# An antibody Fv against a COX assembly mitochondrial protein

An arginine stands out among the glutamates on a mostly helical face of the target, a COX assembly mitochondrial protein from Zingiberales, whose sequence here may be a single domain. The binder is an antibody Fv. All structures below are computed, and every change in binding is a prediction rather than a measurement.

Target sequence: MGIEEGGGGASVAIPSGCGSLHRALLECHRRAGDPRQRSVLCRHLNRSLAECVVAECCPEESEAVRSLCSSAGTALKRSQCQRAQLALSVCLSSHQLPDS

Starting design: VH: EVQLQQSGPELVQPGASVKISCKTSGYDISRLTFHWVKQSHGKSLEWIGGIFPKVDATSYKQSFKDKATLTVDKSSSTAYMELNSLTSEDSAVYYCATQRYKYWGQGTLVTVSA VL: DILLTQSPAILSVSPGERVSFSCRASQSVYFRLHWFQQRINGSPRLLIEYTSSLESGIPSRFSGSGSGTDFTLTINSVESEDIADYYCQQSQKYPVTFGSGTKLEIK

The predicted pose of the binder on its target:
């Protein structure tokens, strides 16, 4: 899962509600010297920003996954979780977001 | 832009059931998630459960699994919560909310008479 | 369930003062902590989503900060219309839970 800033690539614009996380990530990248250090030191911020973008772009689908996939359960609960995950994947694809 | 209009106050006997409606306008109900929230007098807010029409699923807080039933009628654009086997502990204001709690109904007062 | 503890229960301040509301979670909720205002006889109103994101239509005197388990809602210069109860809410782990609330009074 990754978030790209871009002027025309397949990147997703950062929603305004994720601005503080975006700035924190940019600052973390500035302090880290190279891509390897960035991927280790800034991992939590990158994940948090990606989750914020997903929540802003696909709010209903994101809520469903978080609610329905939070527990081990019956075959019904697993089926509901799987349907929610599929719905989220479809929504992410429509916003050109990586599913993984 | 989403508007939620809840049904009016209910005064009911212990042991009865009540069905609260939450009518939506301004958006396609099949694309909305509805949450229901209880607020007893002078107390904080308590999440009851949520209904996810897009994936045909419901989720309940454990303490409400045998108390509340959530449904949606897409043809009337209305979400419902039924509360069964009412006791005085169920007297409260009940809210519906959608779009990550950005829009709330006005609340429905349920009073269970002694 | 994740317990949210709000303190103090009551804040009493003069108009124009800066006020801060505390919310502590029993385990990390990362950034999934939100703030609501509820005026007397009113429905809850979302003020801040995801720790610090100010909702459209909410005055800029409101701000939020924190992470993990410790979160703060701040009103930079309190106005009389801010008299209300304030609740934090977490959405990291279901069931969604709310804090006990802090009542703001204006002297």
């Amino acid at each position: 899962m990754g978030i790209e800033e871009g002027g025309g690539g397949a990147s997703v614009a950062i929603p305004s509600g994720c601005g503080s996380l975006h700035r924190a990530l940019l600052e973390c990248h500035r302090r880290a010297g190279d891509p390897r250090q960035r991927s280790v030191l800034c991992r939590h911020l990158n994940r948090s920003l990606a989750e914020c973008v997903v929540a802003e772009c696909c709010p209903e689908e994101s809520e469903a996954v978080r609610s329905l996939c939070s527990s081990a359960g019956t075959a019904l609960k697993r089926s509901q979780c799987q349907r929610a995950q599929l719905a989220l994947s479809v929504c992410l694809s429509s916003h050109q977001l990586p599913d993984s | 832009e989403v508007q939620l209009q809840q049904s009016g106050p209910e005064l009911v006997q212990p042991g009865a059931s009540v069905k609260i409606s939450c009518k939506t306008s301004g958006y396609d109900i099949s694309r909305l998630t509805f949450h229901w929230v209880k607020q007893s007098h002078g107390k904080s807010l308590e999440w009851i459960g949520g209904i996810f029409p897009k994936v045909d699923a419901t989720s309940y807080k454990q303490s409400f699994k045998d108390k509340a039933t959530l449904t949606v009628d897409k043809s009337s654009s209305t979400a419902y919560m039924e509360l069964n086997s009412l006791t005085s502990e169920d007297s409260a204001v009940y809210y519906c909310a959608t779009q990550r709690y950005k829009y709330w109904g006005q609340g429905t007062l349920v009073t269970v008479s002694a | 369930d994740i317990l949210l503890t709000q303190s103090p229960a009551i804040l009493s301040v003069s108009p124009g003062e800066r006020v801060s509301f505390s919310c502590r979670a029993s385990q990390s909720v990362y950034f999934r902590l939100h703030w609501f205002q509820q005026r007397i006889n009113g429905s809850p109103r979302l003020l801040i989503e995801y720790t610090s994101s100010l909702e459209s239509g909410i005055p800029s005197r409101f701000s939020g900060s924190g992470s993990g388990t410790d979160f703060t809602l701040t009103i930079n210069s309190v106005e009389s219309e801010d008299i209300a109860d304030y609740y934090c809410q977490q959405s990291q782990k279901y069931p969604v839970t709310f804090g006990s609330g802090t009542k703001l009074e204006i002297k």

Numbering is sequential along each chain. Binder residues carry VH or VL, and residues without a prefix belong to the target. In the starting model, VL CDR3 meets that arginine, Arg66, while the VH loops face Glu56, Glu60, Glu61 and Glu63 and reach across to Arg83. Each round applies script-chosen substitutions to the best design so far and is compared with it.

## Round 1: VH p.Val55Leu + VH p.Ala57Ser + VL p.Phe31Ser

Predicted binding is reduced, and the starting design stays. VL Phe31 rests against Leu21, Glu51 and Cys52, whereas the small serine finds no lasting partner. VH Leu55 shifts its side-chain contact from Arg83 to Ala84, and VH Ser57 adds a hydrogen bond to Arg83. That gain probably cannot offset the missing ring and the loss of VH Lys54's salt bridge with Glu61.

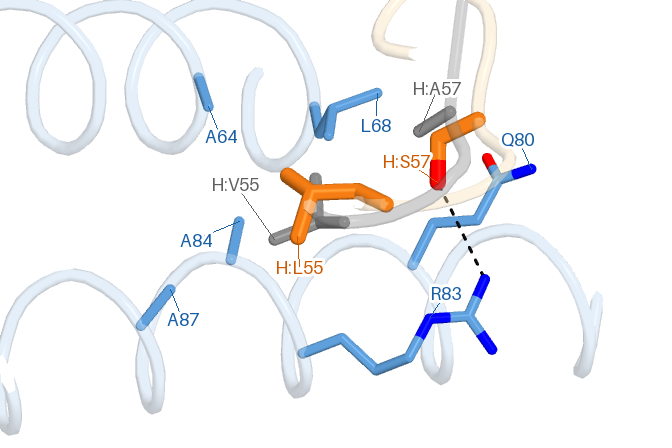
VH p.Val55Leu + VH p.Ala57Ser near Gln80, Arg83 and Ala84, with old side chains gray, new ones orange and target residues blue. Throughout, dashed lines are the polar contacts of just the one model drawn; the discussion ignores those that don't recur across predictions.

## Round 2: VH p.Arg31Gly + VH p.Ser59Ile + VH p.Arg100Tyr

Computed binding goes down sharply, and the variant cannot be placed reliably on the target. VH Arg100 in CDR3 ordinarily forms a salt bridge with Glu56, and VH Ser59 hydrogen-bonds to Ser67. Removing positive charge from two loops may be costly against so acidic a surface.

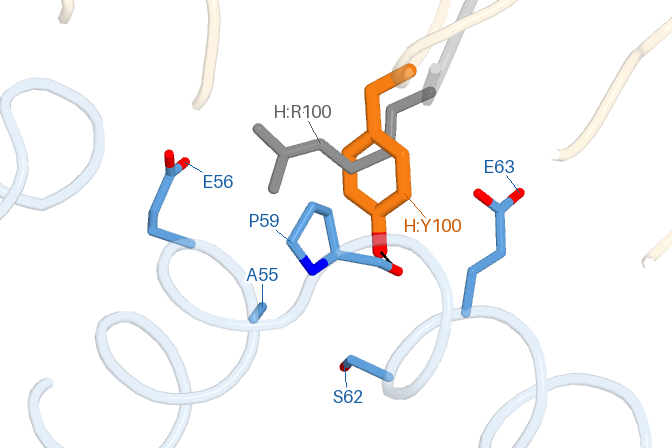
VH p.Arg100Tyr beside Ala55, Glu56, Pro59 and Glu63.

## Round 3: VH p.Ser59Thr + VL p.Ser53Leu + VL p.Ser91Tyr + VL p.Tyr94Phe

The modelled interface deteriorates greatly. VL Tyr94 lies against Arg66 and Ser67, but phenylalanine only grazes Ser67 and Ser70. VH Thr59 loses the hydrogen bond to Ser67, VL Tyr91 hardly engages Arg66, and VL Leu53 settles against Gly17. A looser hold around Arg66 and Ser67 is a plausible cause.

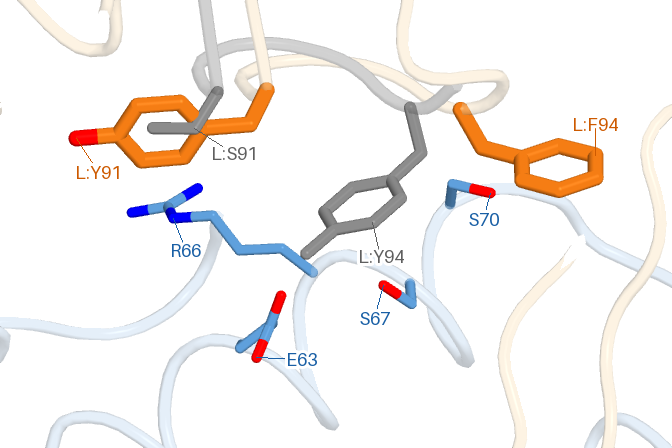
VL p.Tyr94Phe + VL p.Ser91Tyr near Arg66, Ser67 and Ser70.

## Round 4: VH p.Phe52Thr + VL p.Arg32Gln + VL p.Glu49Gln + VL p.Tyr94Thr

This set is expected to reduce affinity substantially, and no dependable binding mode emerges. The glutamines remove like-charge pairings, VL Arg32 with Arg66 and framework VL Glu49 with Glu56. However, the threonines replace rings that cover the helix from Glu63 to Ser67, which likely costs more than any relief of repulsion gains.

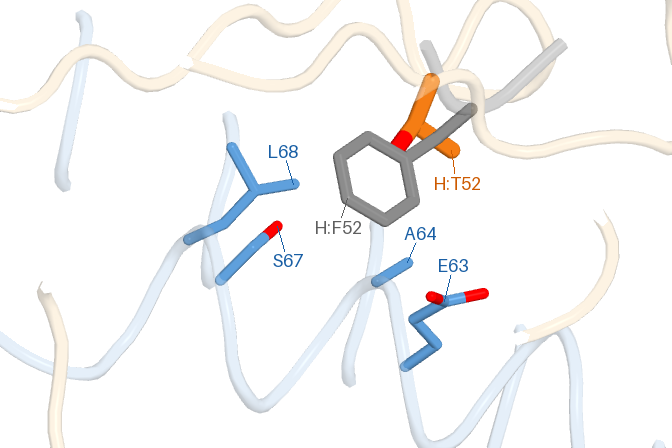
VH p.Phe52Thr facing Glu63, Ala64, Ser67 and Leu68.

## Round 5: VH p.Thr33Tyr + VH p.Phe52Tyr + VH p.Thr58Ala

Predicted binding is improved, making this the best design so far. In CDR1, VH Thr33 hydrogen-bonds to Glu60; tyrosine instead spans Glu60, Glu63 and Ala64 and hydrogen-bonds to Ser67. The pose shifts, with VH Tyr52 against Glu60 and Ala64 and VH Gln99 reaching Pro59 and Glu60. VH Ala58 keeps the backbone bond to Lys77. Broader coverage of the helix may explain the gain, since alanine's small side chain leaves room for rings to lie close.

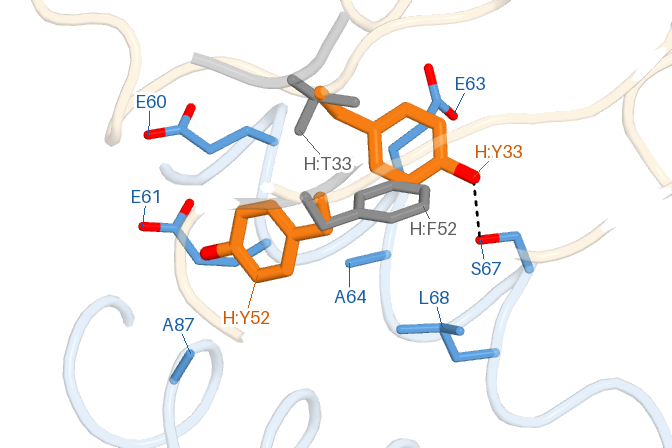
VH p.Phe52Tyr + VH p.Thr33Tyr along Glu60, Glu63, Ala64 and Ser67.

## Round 6: VH p.Tyr33Ser + VH p.Gln99Gly + VL p.Gln92Asp

Computed binding goes down. VH Ser33 hydrogen-bonds to Glu60 but cannot cover the helix as tyrosine does, and VH Gly99 gives up nearly all of glutamine's contact with Pro59, Glu60 and Glu63. The pose moves again. VL Asp92 adds a salt bridge with Arg66, apparently too little to compensate.

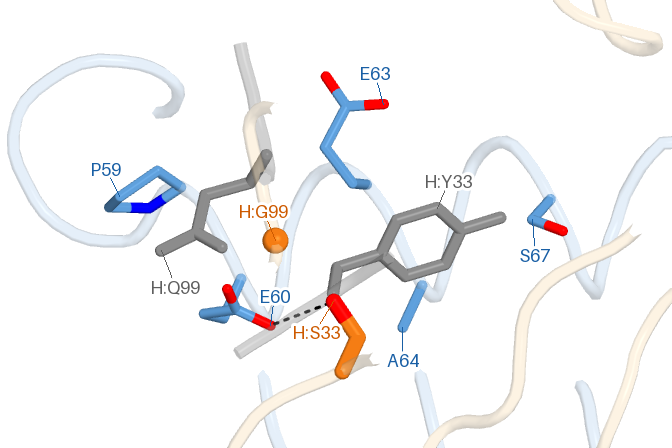
VH p.Tyr33Ser + VH p.Gln99Gly near Pro59, Glu60 and Glu63.

## Round 7: VH p.Tyr33Asp + VH p.Tyr52Asp + VL p.Phe31Ser + VL p.Ser53Asn

Predicted binding falls steeply, leaving the variant's position uncertain. Aspartates replace the tyrosines beside Glu60, which probably brings repulsion as well as lost surface. The VL ring against Leu21 also disappears, as does the serine that bonds to Gly17's backbone.

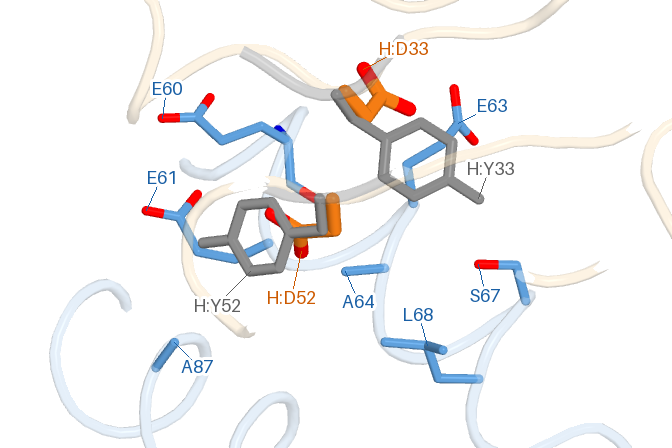
VH p.Tyr33Asp + VH p.Tyr52Asp near Glu60, Glu63 and Ala64, with the variant laid onto the earlier design's pose.

## Round 8: VH p.Tyr52Trp + VL p.Ser91Tyr + VL p.Gln92Val + VL p.Tyr94Ile

A large drop in affinity is expected. VH Trp52 extends to Glu61, Ala84 and Ala87, but VH Tyr33 and VH Gln99 no longer lie against Glu60. Although VL Tyr91 leans on Arg66, VL Val92 loses the backbone bond to it and VL Ile94 touches only Ser67 and Ser70. A bigger ring thus does not guarantee a better overall fit.

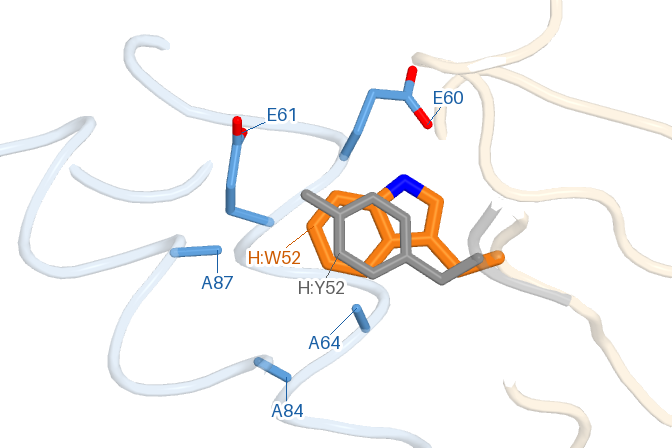
VH p.Tyr52Trp among Glu60, Glu61, Ala64, Ala84 and Ala87.

## Round 9: VH p.Tyr33Thr + VH p.Gln99Lys + VH p.Arg100Lys + VL p.Gln92Asp

The modelled interface deteriorates. VH Thr33 returns to bonding with Glu60 alone, and VH Lys99 scarcely reaches that glutamate despite its opposite charge. VH Lys100 touches Pro59 and Glu63 but lacks arginine's salt bridge with Glu56. These losses seem to outweigh the bridge from VL Asp92 to Arg66.

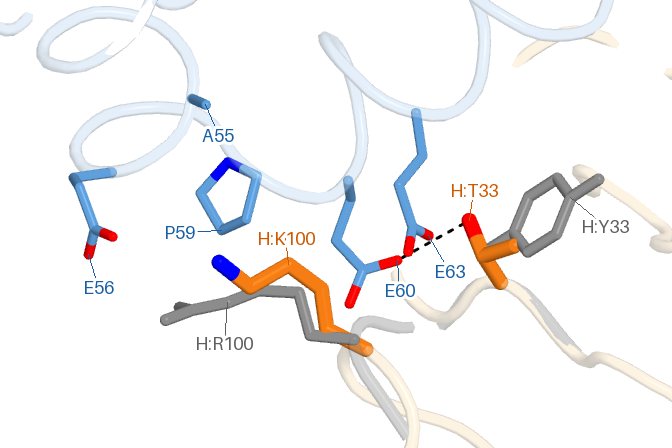
VH p.Arg100Lys + VH p.Tyr33Thr near Glu56, Pro59 and Glu60, with the old binder laid onto the new pose.

## Round 10: VH p.Tyr52Leu + VH p.Gln99Asn + VL p.Gln92Glu

Predicted binding is reduced. VH Leu52 keeps contact with Glu60 and Ala64 and adds Glu61, while VL Glu92 forms a salt bridge with Arg66. VH Asn99, a methylene shorter than glutamine, loses the hydrogen bond to Glu60 and the contacts with Pro59 and Glu63, suggesting that reach matters here.

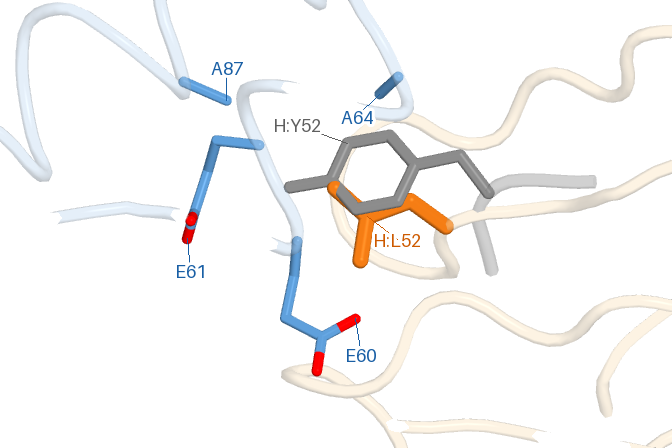
VH p.Tyr52Leu beside Glu60, Glu61 and Ala64.

## Round 11: VH p.Arg31Lys + VH p.Phe34Leu + VH p.Arg100Lys + VL p.Thr51Ile

Computed binding goes up, and these substitutions are carried forward. This time VH Lys100 keeps the salt bridge with Glu56, though VH Lys31 loses arginine's bridge to Glu60. Neither VH Leu34 nor VL Ile51 holds a steady contact. Elsewhere, VH Tyr27 bonds to Glu60, and VL Phe31 trades Leu45 for Glu51 and Cys52. The substituted residues' own contacts do not explain the gain.

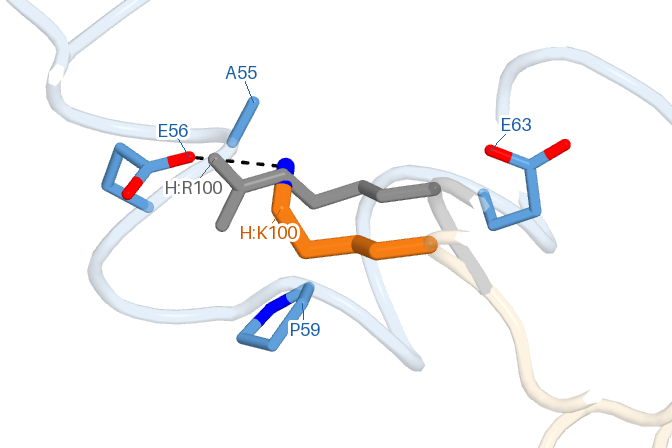
VH p.Arg100Lys near Ala55, Glu56, Pro59 and Glu63.

## Round 12: VH p.Leu32His + VH p.Lys54Ile + VH p.Ala57Gln + VH p.Ala58Phe

Affinity is predicted to drop heavily, with no trustworthy model of the complex. VH Ala57 in CDR2 sits against Leu68 and Gln80, while the other replaced residues only brush the target. Bulkier side chains at VH 57 and 58 may crowd this spot.

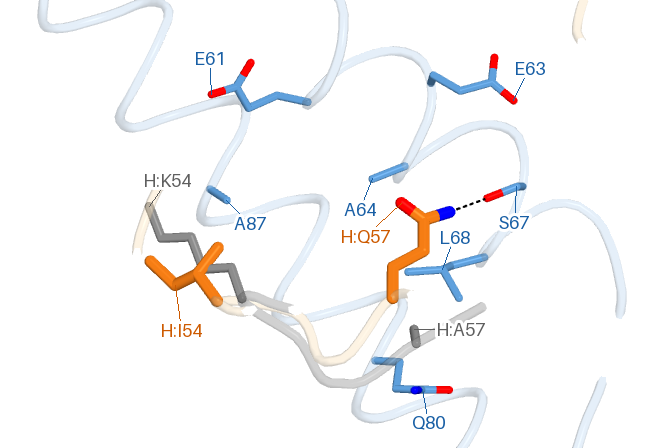
VH p.Ala57Gln + VH p.Lys54Ile near Glu61, Leu68 and Gln80.

## Round 13: VH p.Ser59Ala + VH p.Tyr101His + VL p.Tyr30Asp + VL p.Gln92Asp

The modelled interface improves, and this variant becomes the best design so far. VL Tyr30 rests on His44, whereas aspartate hydrogen-bonds to His44 and Ser48, albeit close to the like-charged Glu51. VL Asp92 keeps the backbone bond to Arg66 and adds the salt bridge, now with VH Tyr33 and VH Gln99 intact. VH Ala59 still touches Ser67, and VH His101 has no lasting contact. The new polar links are plausible contributors, though neither is tested alone.

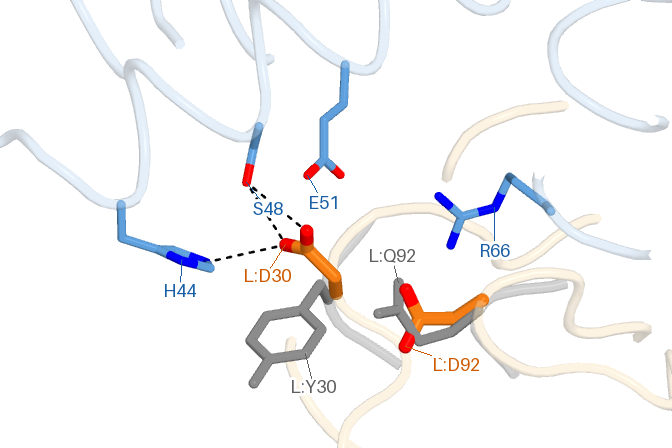
VL p.Tyr30Asp + VL p.Gln92Asp with His44, Ser48, Glu51 and Arg66.

## Round 14: VH p.Tyr33Ser + VH p.Gln99Gly + VL p.Glu55Ala + VL p.Ser91Thr

These substitutions are expected to reduce affinity. As in round 6, serine and glycine surrender much of the coverage from Pro59 to Ala64, and VH His35 loses its bond to Glu63. The VL positions make little contact before or after, which points toward the VH pair.

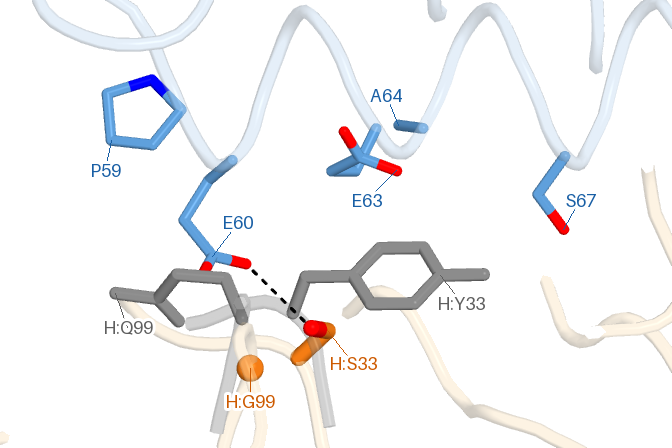
VH p.Tyr33Ser + VH p.Gln99Gly facing Pro59, Glu60, Glu63 and Ala64.

## Round 15: VL p.Phe31Gly + VL p.Ser52Tyr + VL p.Asp92Pro

Computed binding goes down markedly. VL Gly31 vacates the patch formed by Leu21, Ser48, Glu51 and Cys52, and neighboring VL Asp30 loses its hydrogen bonds. VL Pro92 forfeits both the salt bridge and the backbone bond to Arg66. VL Tyr52 touches Ser20 without serine's hydrogen bond, so every substitution gives something up.

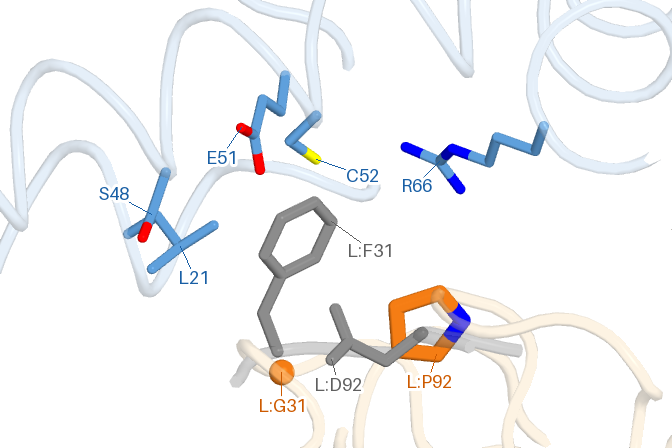
VL p.Phe31Gly + VL p.Asp92Pro near Leu21, Cys52 and Arg66.

## Round 16: VH p.Tyr33Phe + VL p.Ser53Leu + VL p.Ser91Asn + VL p.Tyr94Lys

Predicted binding is greatly reduced. VH Phe33 has no hydroxyl to bond with Ser67 and leaves Glu60. VL Lys94 bonds to Cys69's backbone instead of lying against Arg66 and Ser67. VL Asn91 gains a backbone bond to Arg66, and VL Leu53 stays on Gly17, but VL Tyr50 loses Gly17 and Cys52. Either tyrosine replacement could account for much of the decline.

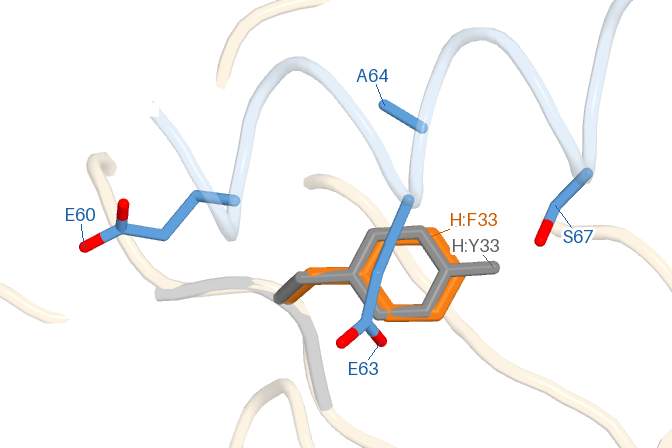
VH p.Tyr33Phe beside Glu60, Glu63, Ala64 and Ser67.

## Round 17: VH p.Tyr33Arg + VL p.Phe31Trp + VL p.Ser52Arg

Expected affinity falls severely, and modelling yields no convincing placement. Arginine at VH 33 matches the nearby glutamates in charge but may not replace the ring's fit. Tryptophan could be too large for the Leu21 patch, and VL Arg52 too long for serine's bond to Ser20.

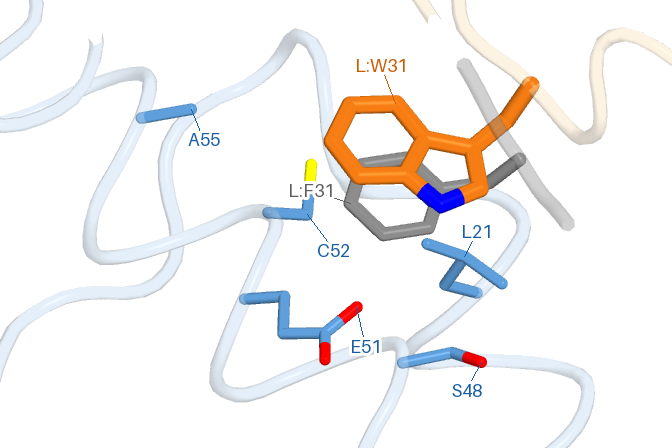
VL p.Phe31Trp near Leu21, Ser48, Glu51 and Cys52.

## Round 18: VL p.Phe31Glu + VL p.Tyr50Arg + VL p.Ser52Ala

The modelled interface deteriorates sharply. VL Glu31 finds no stable contact, perhaps because its charge suits neither Leu21 nor Glu51. VL Arg50 forms a salt bridge with Glu56 but abandons tyrosine's contacts with Gly17 and Cys52, and VL Ala52 cannot bond to Ser20. Again, a new charge pair appears not to repay lost aromatic contact.

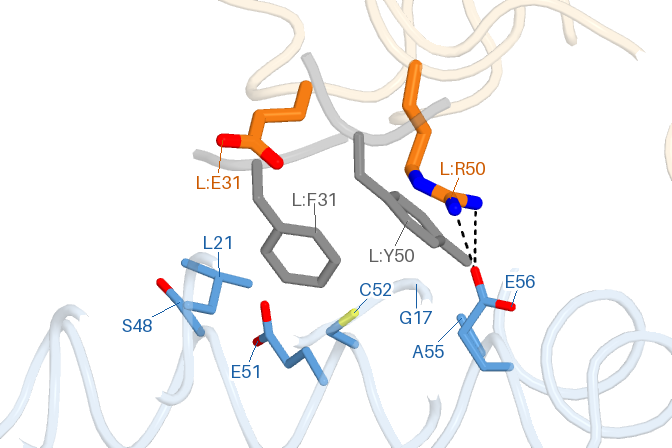
VL p.Tyr50Arg + VL p.Phe31Glu near Gly17, Leu21, Cys52 and Glu56.

## The resulting design

The best design overall comes from round 13 and combines the substitutions of rounds 5, 11 and 13. Its predicted binding is far better than the starting design's, and its interface is modelled with confidence.

Final design: VH: EVQLQQSGPELVQPGASVKISCKTSGYDISKLYLHWVKQSHGKSLEWIGGIYPKVDAAAYKQSFKDKATLTVDKSSSTAYMELNSLTSEDSAVYYCATQKHKYWGQGTLVTVSA VL: DILLTQSPAILSVSPGERVSFSCRASQSVDFRLHWFQQRINGSPRLLIEYISSLESGIPSRFSGSGSGTDFTLTINSVESEDIADYYCQQSDKYPVTFGSGTKLEIK

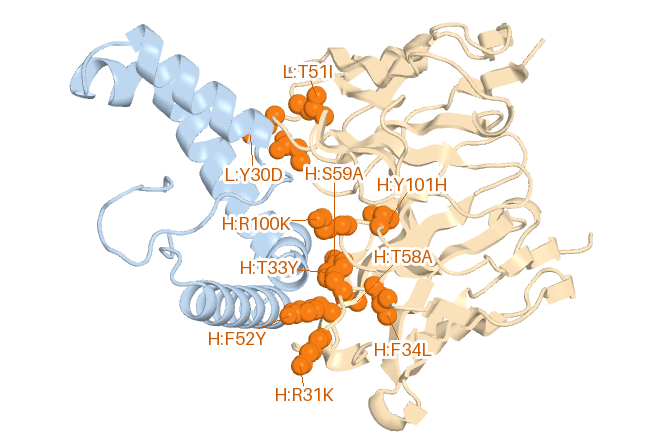
The whole final complex, with the target pale blue, the binder pale orange and side chains that differ from the start as orange spheres.

## What this target wants from a binder

The predictions favor aromatic coverage of the helices, supported by well-placed polar groups. Along Pro59 to Ser67, that means tyrosines at VH 33 and 52 and the reach of VH Gln99. Around Arg66, they favor VL Tyr94 and an aspartate at VL 92, while Glu56 pairs with lysine or arginine at VH 100. VL Phe31 covers Leu21 and Cys52, flanked by VL Tyr50 and by hydrogen bonds from VL Asp30 and VL Ser52.

The predictions disfavor replacing these rings, shortening VH 99, placing acids at VH 33 and 52, and adding bulk near Leu68 and Gln80. A new salt bridge repeatedly fails to rescue a variant that loses ring contacts. Because substitutions always come in groups, these preferences are inferences, best supported at VH 33, VH 99, VL 31 and VL 94, where every replacement of the final residue accompanies reduced predicted binding.